Substitutions in a minibinder against an RNA polymerase sigma-70 factor

The target is the RNA polymerase sigma-70 factor from Carboxylicivirga, possibly a single domain of it.

Target sequence: MAQDKLSGNTIASRDEFFSQIFESYYVRLCHYAHTFILDFDVCRDLVQELFIKLWEVRVDNFSEEELEKFIFRSIKNACFDFLRKQKVRHNSRALILERLLEQEEIHISEIEILELSNRIDKVLNNLPEQTARVFRMSRFEDKTNKEIALELDISVKGVEFHMSKALKTFRHELQEYLPVIASIIGFWSNN

Starting binder sequence: SYEERVRYLGRKLRRAAREYLDAVAAGASQDEPLNKLVIALITYVRNYLAYRAYRIEQARRNS

Here is the predicted structure of the unmutated complex.
């Protein structure tokens, strides 16, 4: 009897453990559900239903990490089940695609964004000077090809050449990330 | 606003990602979908970081 969760076998210990889980997770779960469902009353109802079901499951055998993963996966699934029932469809793939297209946020971690930003900067710094300059003017300064051509005293075809060269380099240098990013963005809700 | 721009660019990125995955699955040419995805990704990353910097500055000014 050396485990931290040993007392979870009594009704009183389960009530105390359950209350601790509720206090630790309730608000966080409601906010997480709200990223999928606009109606906050529905979010609260789904979270409350989850806690009723958690009382019936022996979660006292889970590590803290396992419990957190289980709870957040469970509310996500409940949110998607609600959205699915709200729309009458023969193909659940079409419903999932609608949710992906209507999401307000991209779920790429800040760590991944910072790493991608560093990689983008490295590519720009290794491009020929005028190619990098044209790319920055086009994509970061929002200038048209005509405006860039005028500013740099080159032809519009010259601007197009530099942009094409920059994009070819980015495709090559980012190729390891592009399939992974596309898969995460395109299919994350299917898993 | 920064937040609205990031949301818009996120939707563009998701669309570009879907079009790329569809081209791969269909065995179609990937050059044009991949160019769109690269542009959408770079644009999203830079605008997200600008929004993050804006949020940090607002929090600093409010402290």

The structures here are modeled, and every effect on binding is a prediction drawn from them rather than a measurement.

Trial 1. Adding Arg14→Leu and Arg46→Phe to the binder should make binding no different. In helix 1, Leu14 keeps arginine's contact with target Ile185 but cannot hydrogen-bond to the backbone of target Glu105. In helix 2, Phe46 gives up a salt bridge to target Asp121 and lies against that residue, Ile120 and Phe140. Added nonpolar contact may offset the lost polar bonds. The starting design remains the incumbent, the best so far.

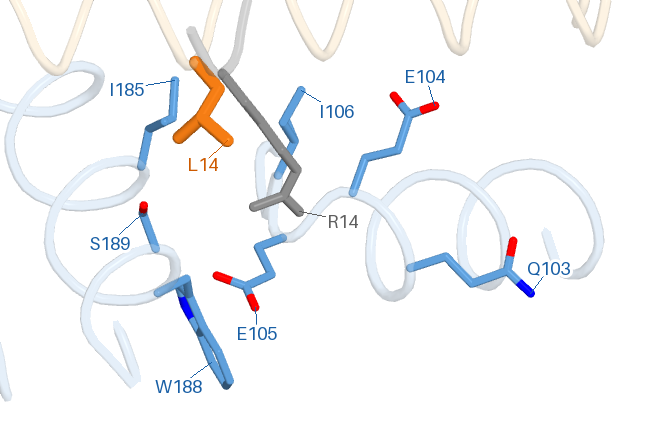
Arg14→Leu near target Glu105 and Ile185, with the old side chain gray, the new one orange and target residues blue. Only one of the repeated predictions is pictured each time, with dashes for its possible hydrogen bonds; the text follows the consensus of the predictions, so the two can differ.

Trial 2. With Tyr44→Phe and Tyr51→Ile, predicted binding stays put. Without its hydroxyl, the ring at position 44 in helix 2 leaves target Ile106 for Ile184 and Trp188. Position 51 has no lasting contact either way. Meanwhile binder Ala17 and Tyr20 lose contacts with target Ile185 and Ala182, respectively, which may cancel any benefit. Neither substitution is kept.

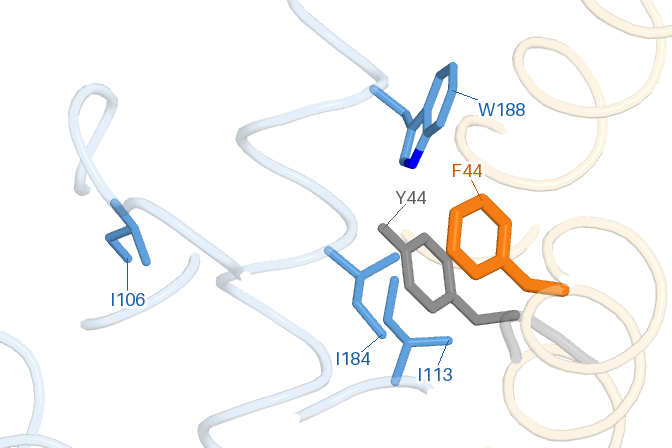
Tyr44→Phe with target Ile106, Ile113, Ile184 and Trp188.

Trial 3. Following Asp31→Phe and Leu41→Phe, both in helix 2, the binder is expected to bind far less tightly. Phe31 rests against target Arg171, which aspartate only grazed, but removes a negative charge beside it. Phe41 adds target Leu174 and Leu178 to leucine's partners, Leu116 and Ile181, while binder Val45 loses Leu116. The larger ring may crowd this hydrophobic patch, though either substitution could be responsible. The incumbent stands.

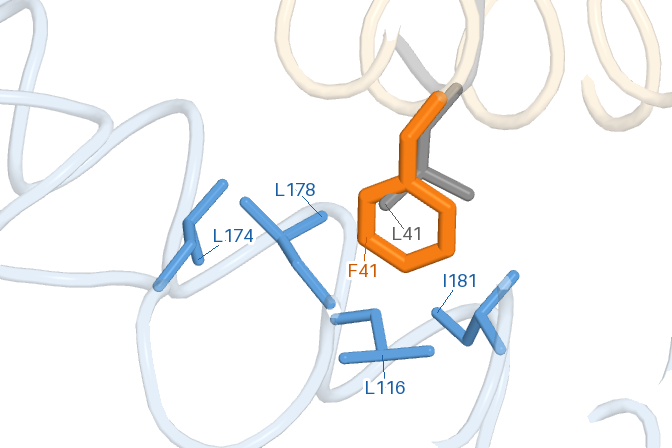
Leu41→Phe among target Leu116, Leu174, Leu178 and Ile181.

Trial 4. After Leu13→Arg and Asp31→Glu, the computed affinity is lower. The longer Glu31 forms a salt bridge with target Arg171, which looks favorable. Arg13, in helix 1, still touches target Ile185, but puts a charge where leucine offered a purely nonpolar surface. That mismatch may outweigh the salt bridge, although the pair cannot be separated. Both are discarded.

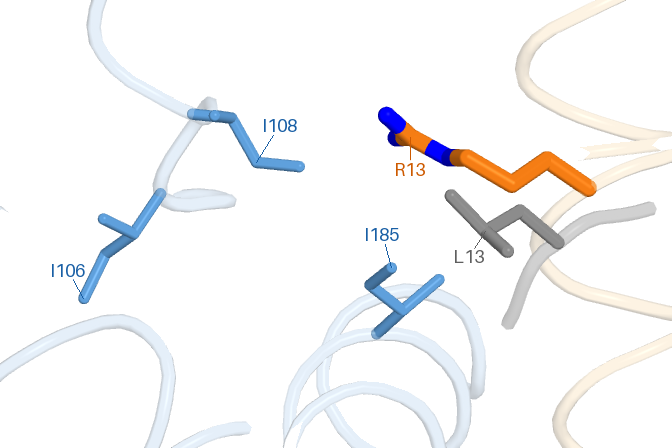
Leu13→Arg near target Ile106, Ile108 and Ile185.

Trial 5. Modeled binding deteriorates after Leu37→Met and Leu41→Phe in helix 2. Met37 keeps target Leu178 and reaches Ala182, and Phe41 adds target Leu174. However, binder Leu34 loses target Leu178, and binder Val45 again loses Leu116. Both designs containing Phe41 disturb the same neighbor, suggesting that extra bulk here comes at the expense of the surrounding fit. The incumbent is unchanged.

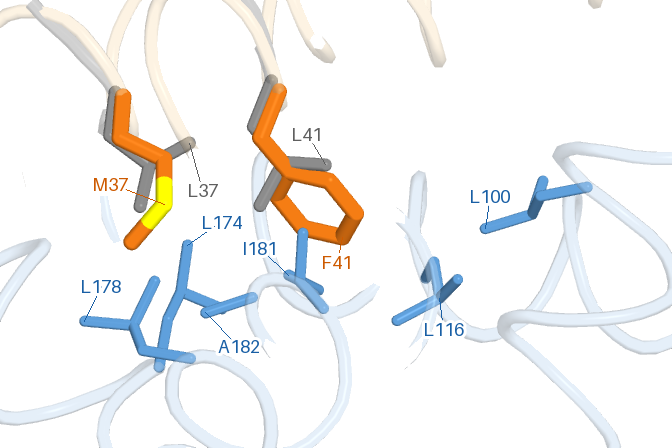
Leu37→Met and Leu41→Phe near target Leu116, Leu174, Leu178, Ile181 and Ala182, with the old binder laid onto the new pose.

Trial 6. For this binder, Arg7→Asn with Arg14→Leu is predicted to be binding-neutral. Both sit in helix 1. Arg7 only brushed target Glu104, so little is lost when Asn7 makes no regular contact. Leu14 this time trades target Ile185 and the backbone hydrogen bond for packing against Leu101, Glu104 and Glu105. Together with trial 1, this suggests that Arg14's hydrogen bond is dispensable. Neither substitution carries forward.

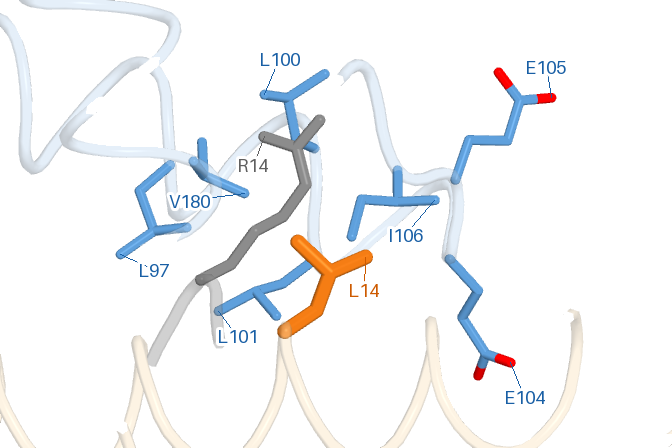
Arg14→Leu beside target Leu101, Glu104 and Glu105.

Trial 7. Adding Ile42→Val and Arg55→Gln in helix 2 should leave binding about the same. Valine is one carbon smaller than isoleucine, yet it touches the same target residues: Ile120, Phe135, Phe140 and Phe170. This largely aromatic pocket apparently accepts either branched side chain. Position 55 does not engage the target before or after. The incumbent stays.

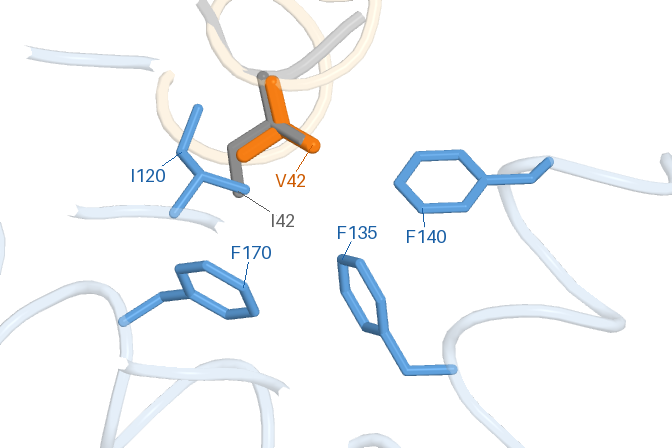
Ile42→Val among target Ile120, Phe135, Phe140 and Phe170.

Trial 8. With Asn35→Glu and Leu49→Asn, both in helix 2, predicted binding goes down. Asn35 lay against target Arg171 and hydrogen-bonded to it. Glu35, despite its complementary charge, touches Leu167 instead. Asn49 gains a hydrogen bond to target Ser117 but gives up leucine's contact with Ile113. Each substitution abandons an existing partner, and the replacements seem not to compensate. Both are dropped.

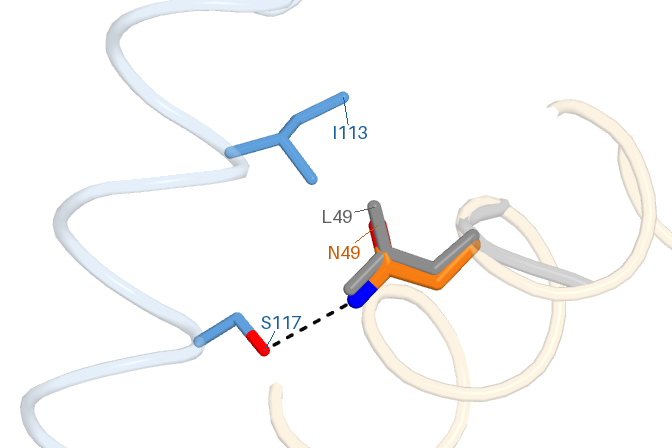
Leu49→Asn near target Ile113 and Ser117, with the old binder laid onto the new pose.

Trial 9. Following Arg18→Met and Val45→Ala, the binder is expected to hold the target less tightly. Met18, in helix 1, touches target Ser189 in place of arginine's hydrogen bond to the backbone of Gly186. That bond also vanished in the neutral trials, so it is an unlikely explanation alone. In helix 2, Val45 sat against target Leu116, Ser117 and Ile120, whereas alanine scarcely reaches the surface. Lost packing is a plausible cause, but it is not isolated. The incumbent holds.

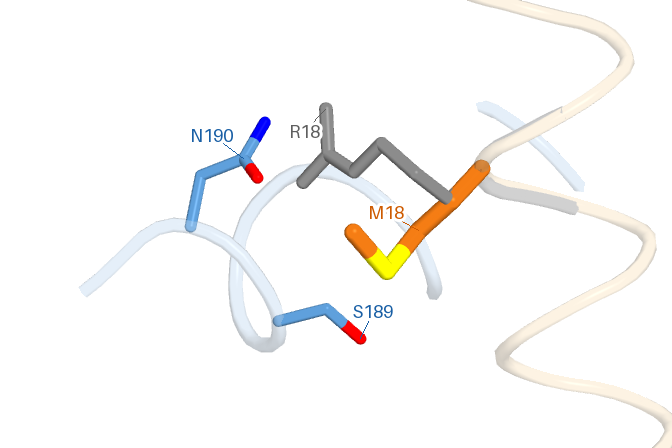
Arg18→Met near target Ser189 and Asn190, with the old binder laid onto the new pose.

Trial 10. After Leu21→Phe and Leu49→Ala, the modeled affinity is lower. Leu21, in helix 1, fitted against target Ala182 and Ser183, while the bulkier ring only skims Ala182 and Gly186. Ala49 loses target Ile113, as Asn49 did. Both replacements of Leu49 accompany weaker predicted binding, hinting that its nonpolar reach helps in this pose, though each comes with a second change. Neither substitution is kept.

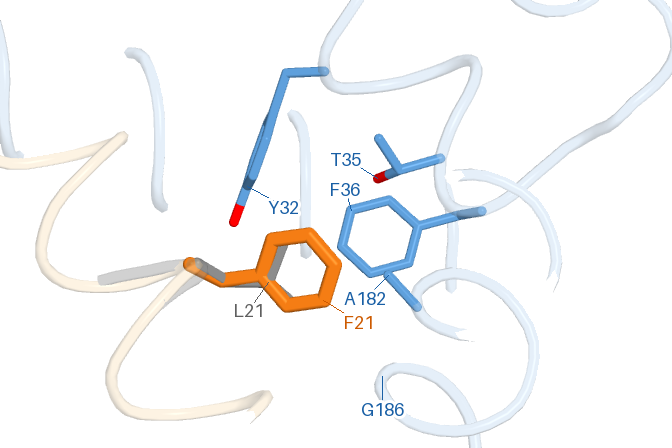
Leu21→Phe near target Ala182 and Gly186, with the old binder laid onto the new pose.

Trial 11. Predicted binding improves after Tyr44→Phe and Tyr48→Phe, one turn apart in helix 2. Phe44 again moves from target Ile106 to Ile184 and Trp188. Phe48 keeps target Ile113 and adds Glu110 and Trp188. The binder shifts, bringing its Val6 against target Trp188 and its Leu13 against Ile181. Removing both hydroxyls probably makes the rings easier to bury. Since Phe44 brought no gain in trial 2, the benefit may need Phe48 or the two together. This design becomes the incumbent.

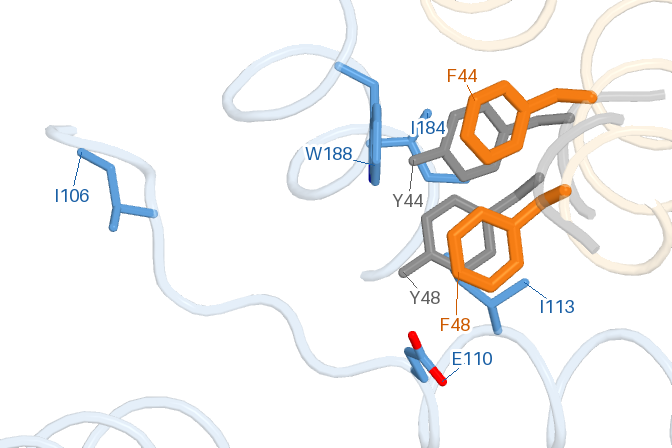
Tyr44→Phe and Tyr48→Phe with target Ile106, Glu110, Ile113, Ile184 and Trp188.

Trial 12. For this binder, Arg7→Ala with Asp31→Glu is predicted to hinder binding. In the incumbent's pose, Arg7 lies against target Trp188, a contact alanine cannot make. That may explain why replacing it appeared harmless in trial 6, before it had this partner. Asp31 now both packs against target Arg171 and forms a salt bridge with it, and Glu31 keeps only the bridge. Either loss could matter, and both substitutions are dropped.

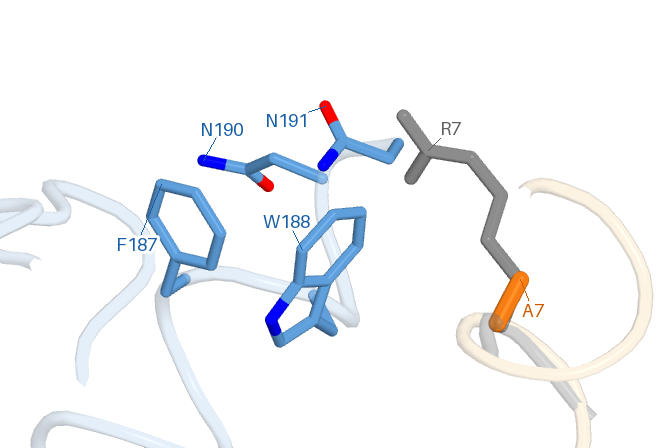
Arg7→Ala near target Phe187 and Trp188.

Trial 13. Adding Phe44→Tyr and Glu57→Asp should make binding much weaker. With its hydroxyl restored, residue 44 leaves target Ile184 and Trp188 and only grazes Ile113. The binder shifts again, and its Val6, Arg11 and Leu13 lose the contacts gained in trial 11. Position 57, far along helix 2, has no lasting target contact in either form, so the hydroxyl is the likelier cause. Phe48 apparently needs Phe44 beside it. The incumbent keeps both.

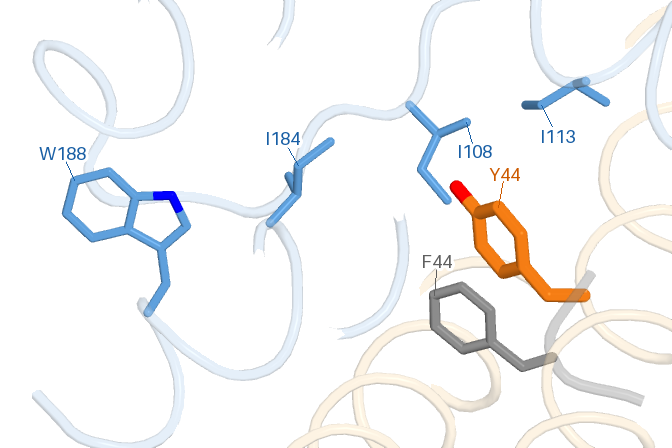
Phe44→Tyr with target Ile108, Ile113, Ile184 and Trp188.

Trial 14. With Pro33→Val and Asn47→Leu in helix 2, predicted binding goes up. Asn47 had no regular partner, whereas Leu47 makes a hydrophobic contact with target Leu97. Position 33 stays off the interface, but replacing proline restores a backbone NH and may steady the helix. The pose shifts: binder Val6 leaves target Trp188, binder Tyr8 hydrogen-bonds to target Asp142, and binder Lys12 comes near the like-charged target Arg139. The gain belongs to the pair, and this design becomes the incumbent.

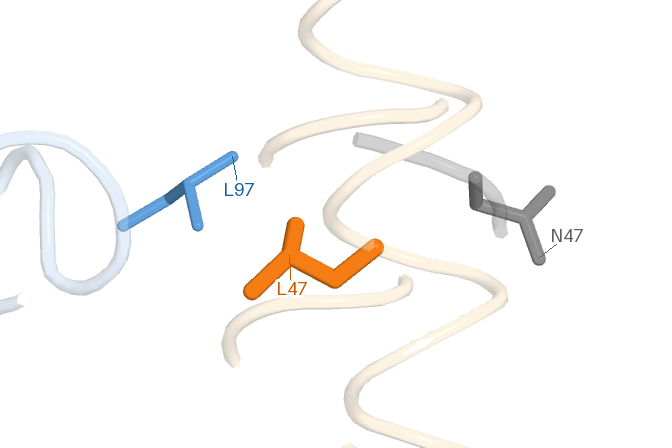
Asn47→Leu beside target Leu97, with the old binder laid onto the new pose.

Trial 15. Following Val33→Ser and Ile42→Ala, the binder is expected to bind far less tightly. The complex cannot be modeled with confidence, so the new contacts are unknown. Ile42 sat among target Phe135, Phe140 and Phe170, and alanine probably leaves a cavity that valine could still largely fill in trial 7. Serine at position 33 may also affect the helix. The incumbent stands.

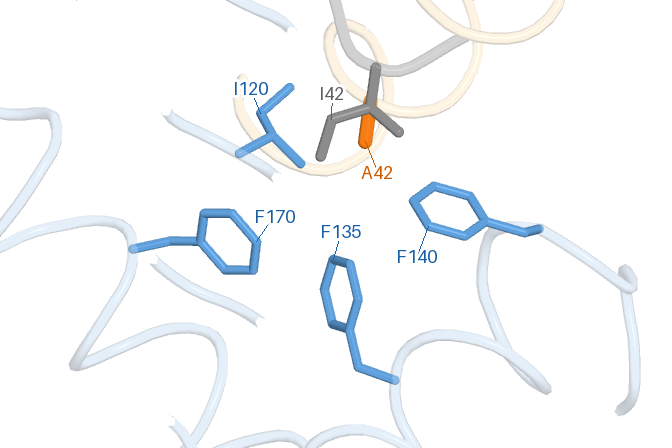
Ile42→Ala with target Ile120, Phe135, Phe140 and Phe170.

Trial 16. After Val45→Ser and Phe48→His, the computed affinity is about the same. Ser45 keeps target Leu116 but loses Ser117 and Ile120, while His48 keeps target Ile113 but loses Leu101 and Glu110. As the pose shifts, binder Ile42 and Leu49 pick up Ile120 and Ser117, respectively, perhaps compensating. The contacts do not fully explain this tolerance, which cautions against blaming trial 9 on a smaller residue 45 alone. Neither substitution is kept.

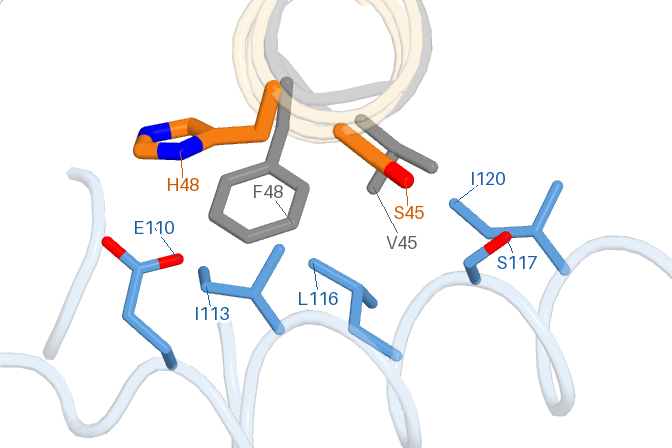
Val45→Ser and Phe48→His near target Glu110, Ile113, Leu116, Ser117 and Ile120, with the old binder laid onto the new pose.

The best design overall comes from trial 14 and carries Pro33→Val, Tyr44→Phe, Asn47→Leu and Tyr48→Phe. It is predicted to bind far better than the start, through a confidently modeled interface.

Final binder sequence: SYEERVRYLGRKLRRAAREYLDAVAAGASQDEVLNKLVIALITFVRLFLAYRAYRIEQARRNS

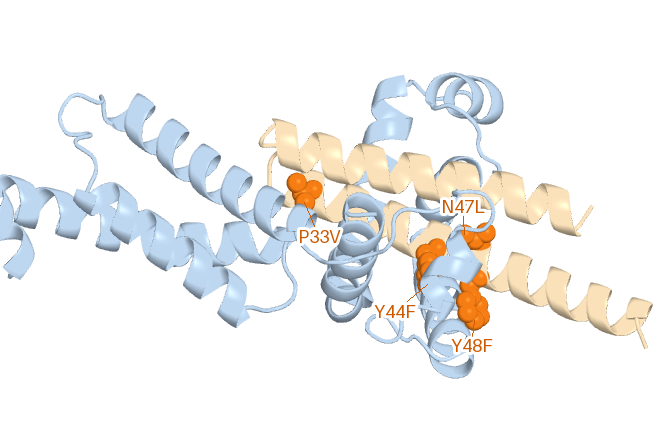
The final complex, with the target pale blue, the binder pale orange and side chains that differ from the start as orange spheres.

The predictions favor a nonpolar face on binder helix 2. Its center has leucine at 41, against target Leu116, Leu174, Tyr177 and Ile181, and isoleucine or valine at 42, among target Phe135, Phe140 and Phe170. Binder Leu37 and Val38 extend this face over target Leu178. Further along, the favored design combines phenylalanine at 44 and 48, both touching target Ile113, with leucine at 47 against target Leu97 and valine rather than proline at 33. Positions 45 and 48 allow some variation, since serine and histidine are tolerated there together.

Around this core, the models pair binder Asp31 and Asn35 with target Arg171, binder Tyr8, Lys12 and Arg46 with target Asp142, and binder Arg52 with target Glu110. With the caveat that substitutions came in pairs, the predictions argue against phenylalanine at 41, alanine at 42, tyrosine at 44 beside Phe48, and replacing Asp31 or Leu49. They favor side chains that fit alongside their neighbors, since an added contact or salt bridge does not by itself bring tighter predicted binding.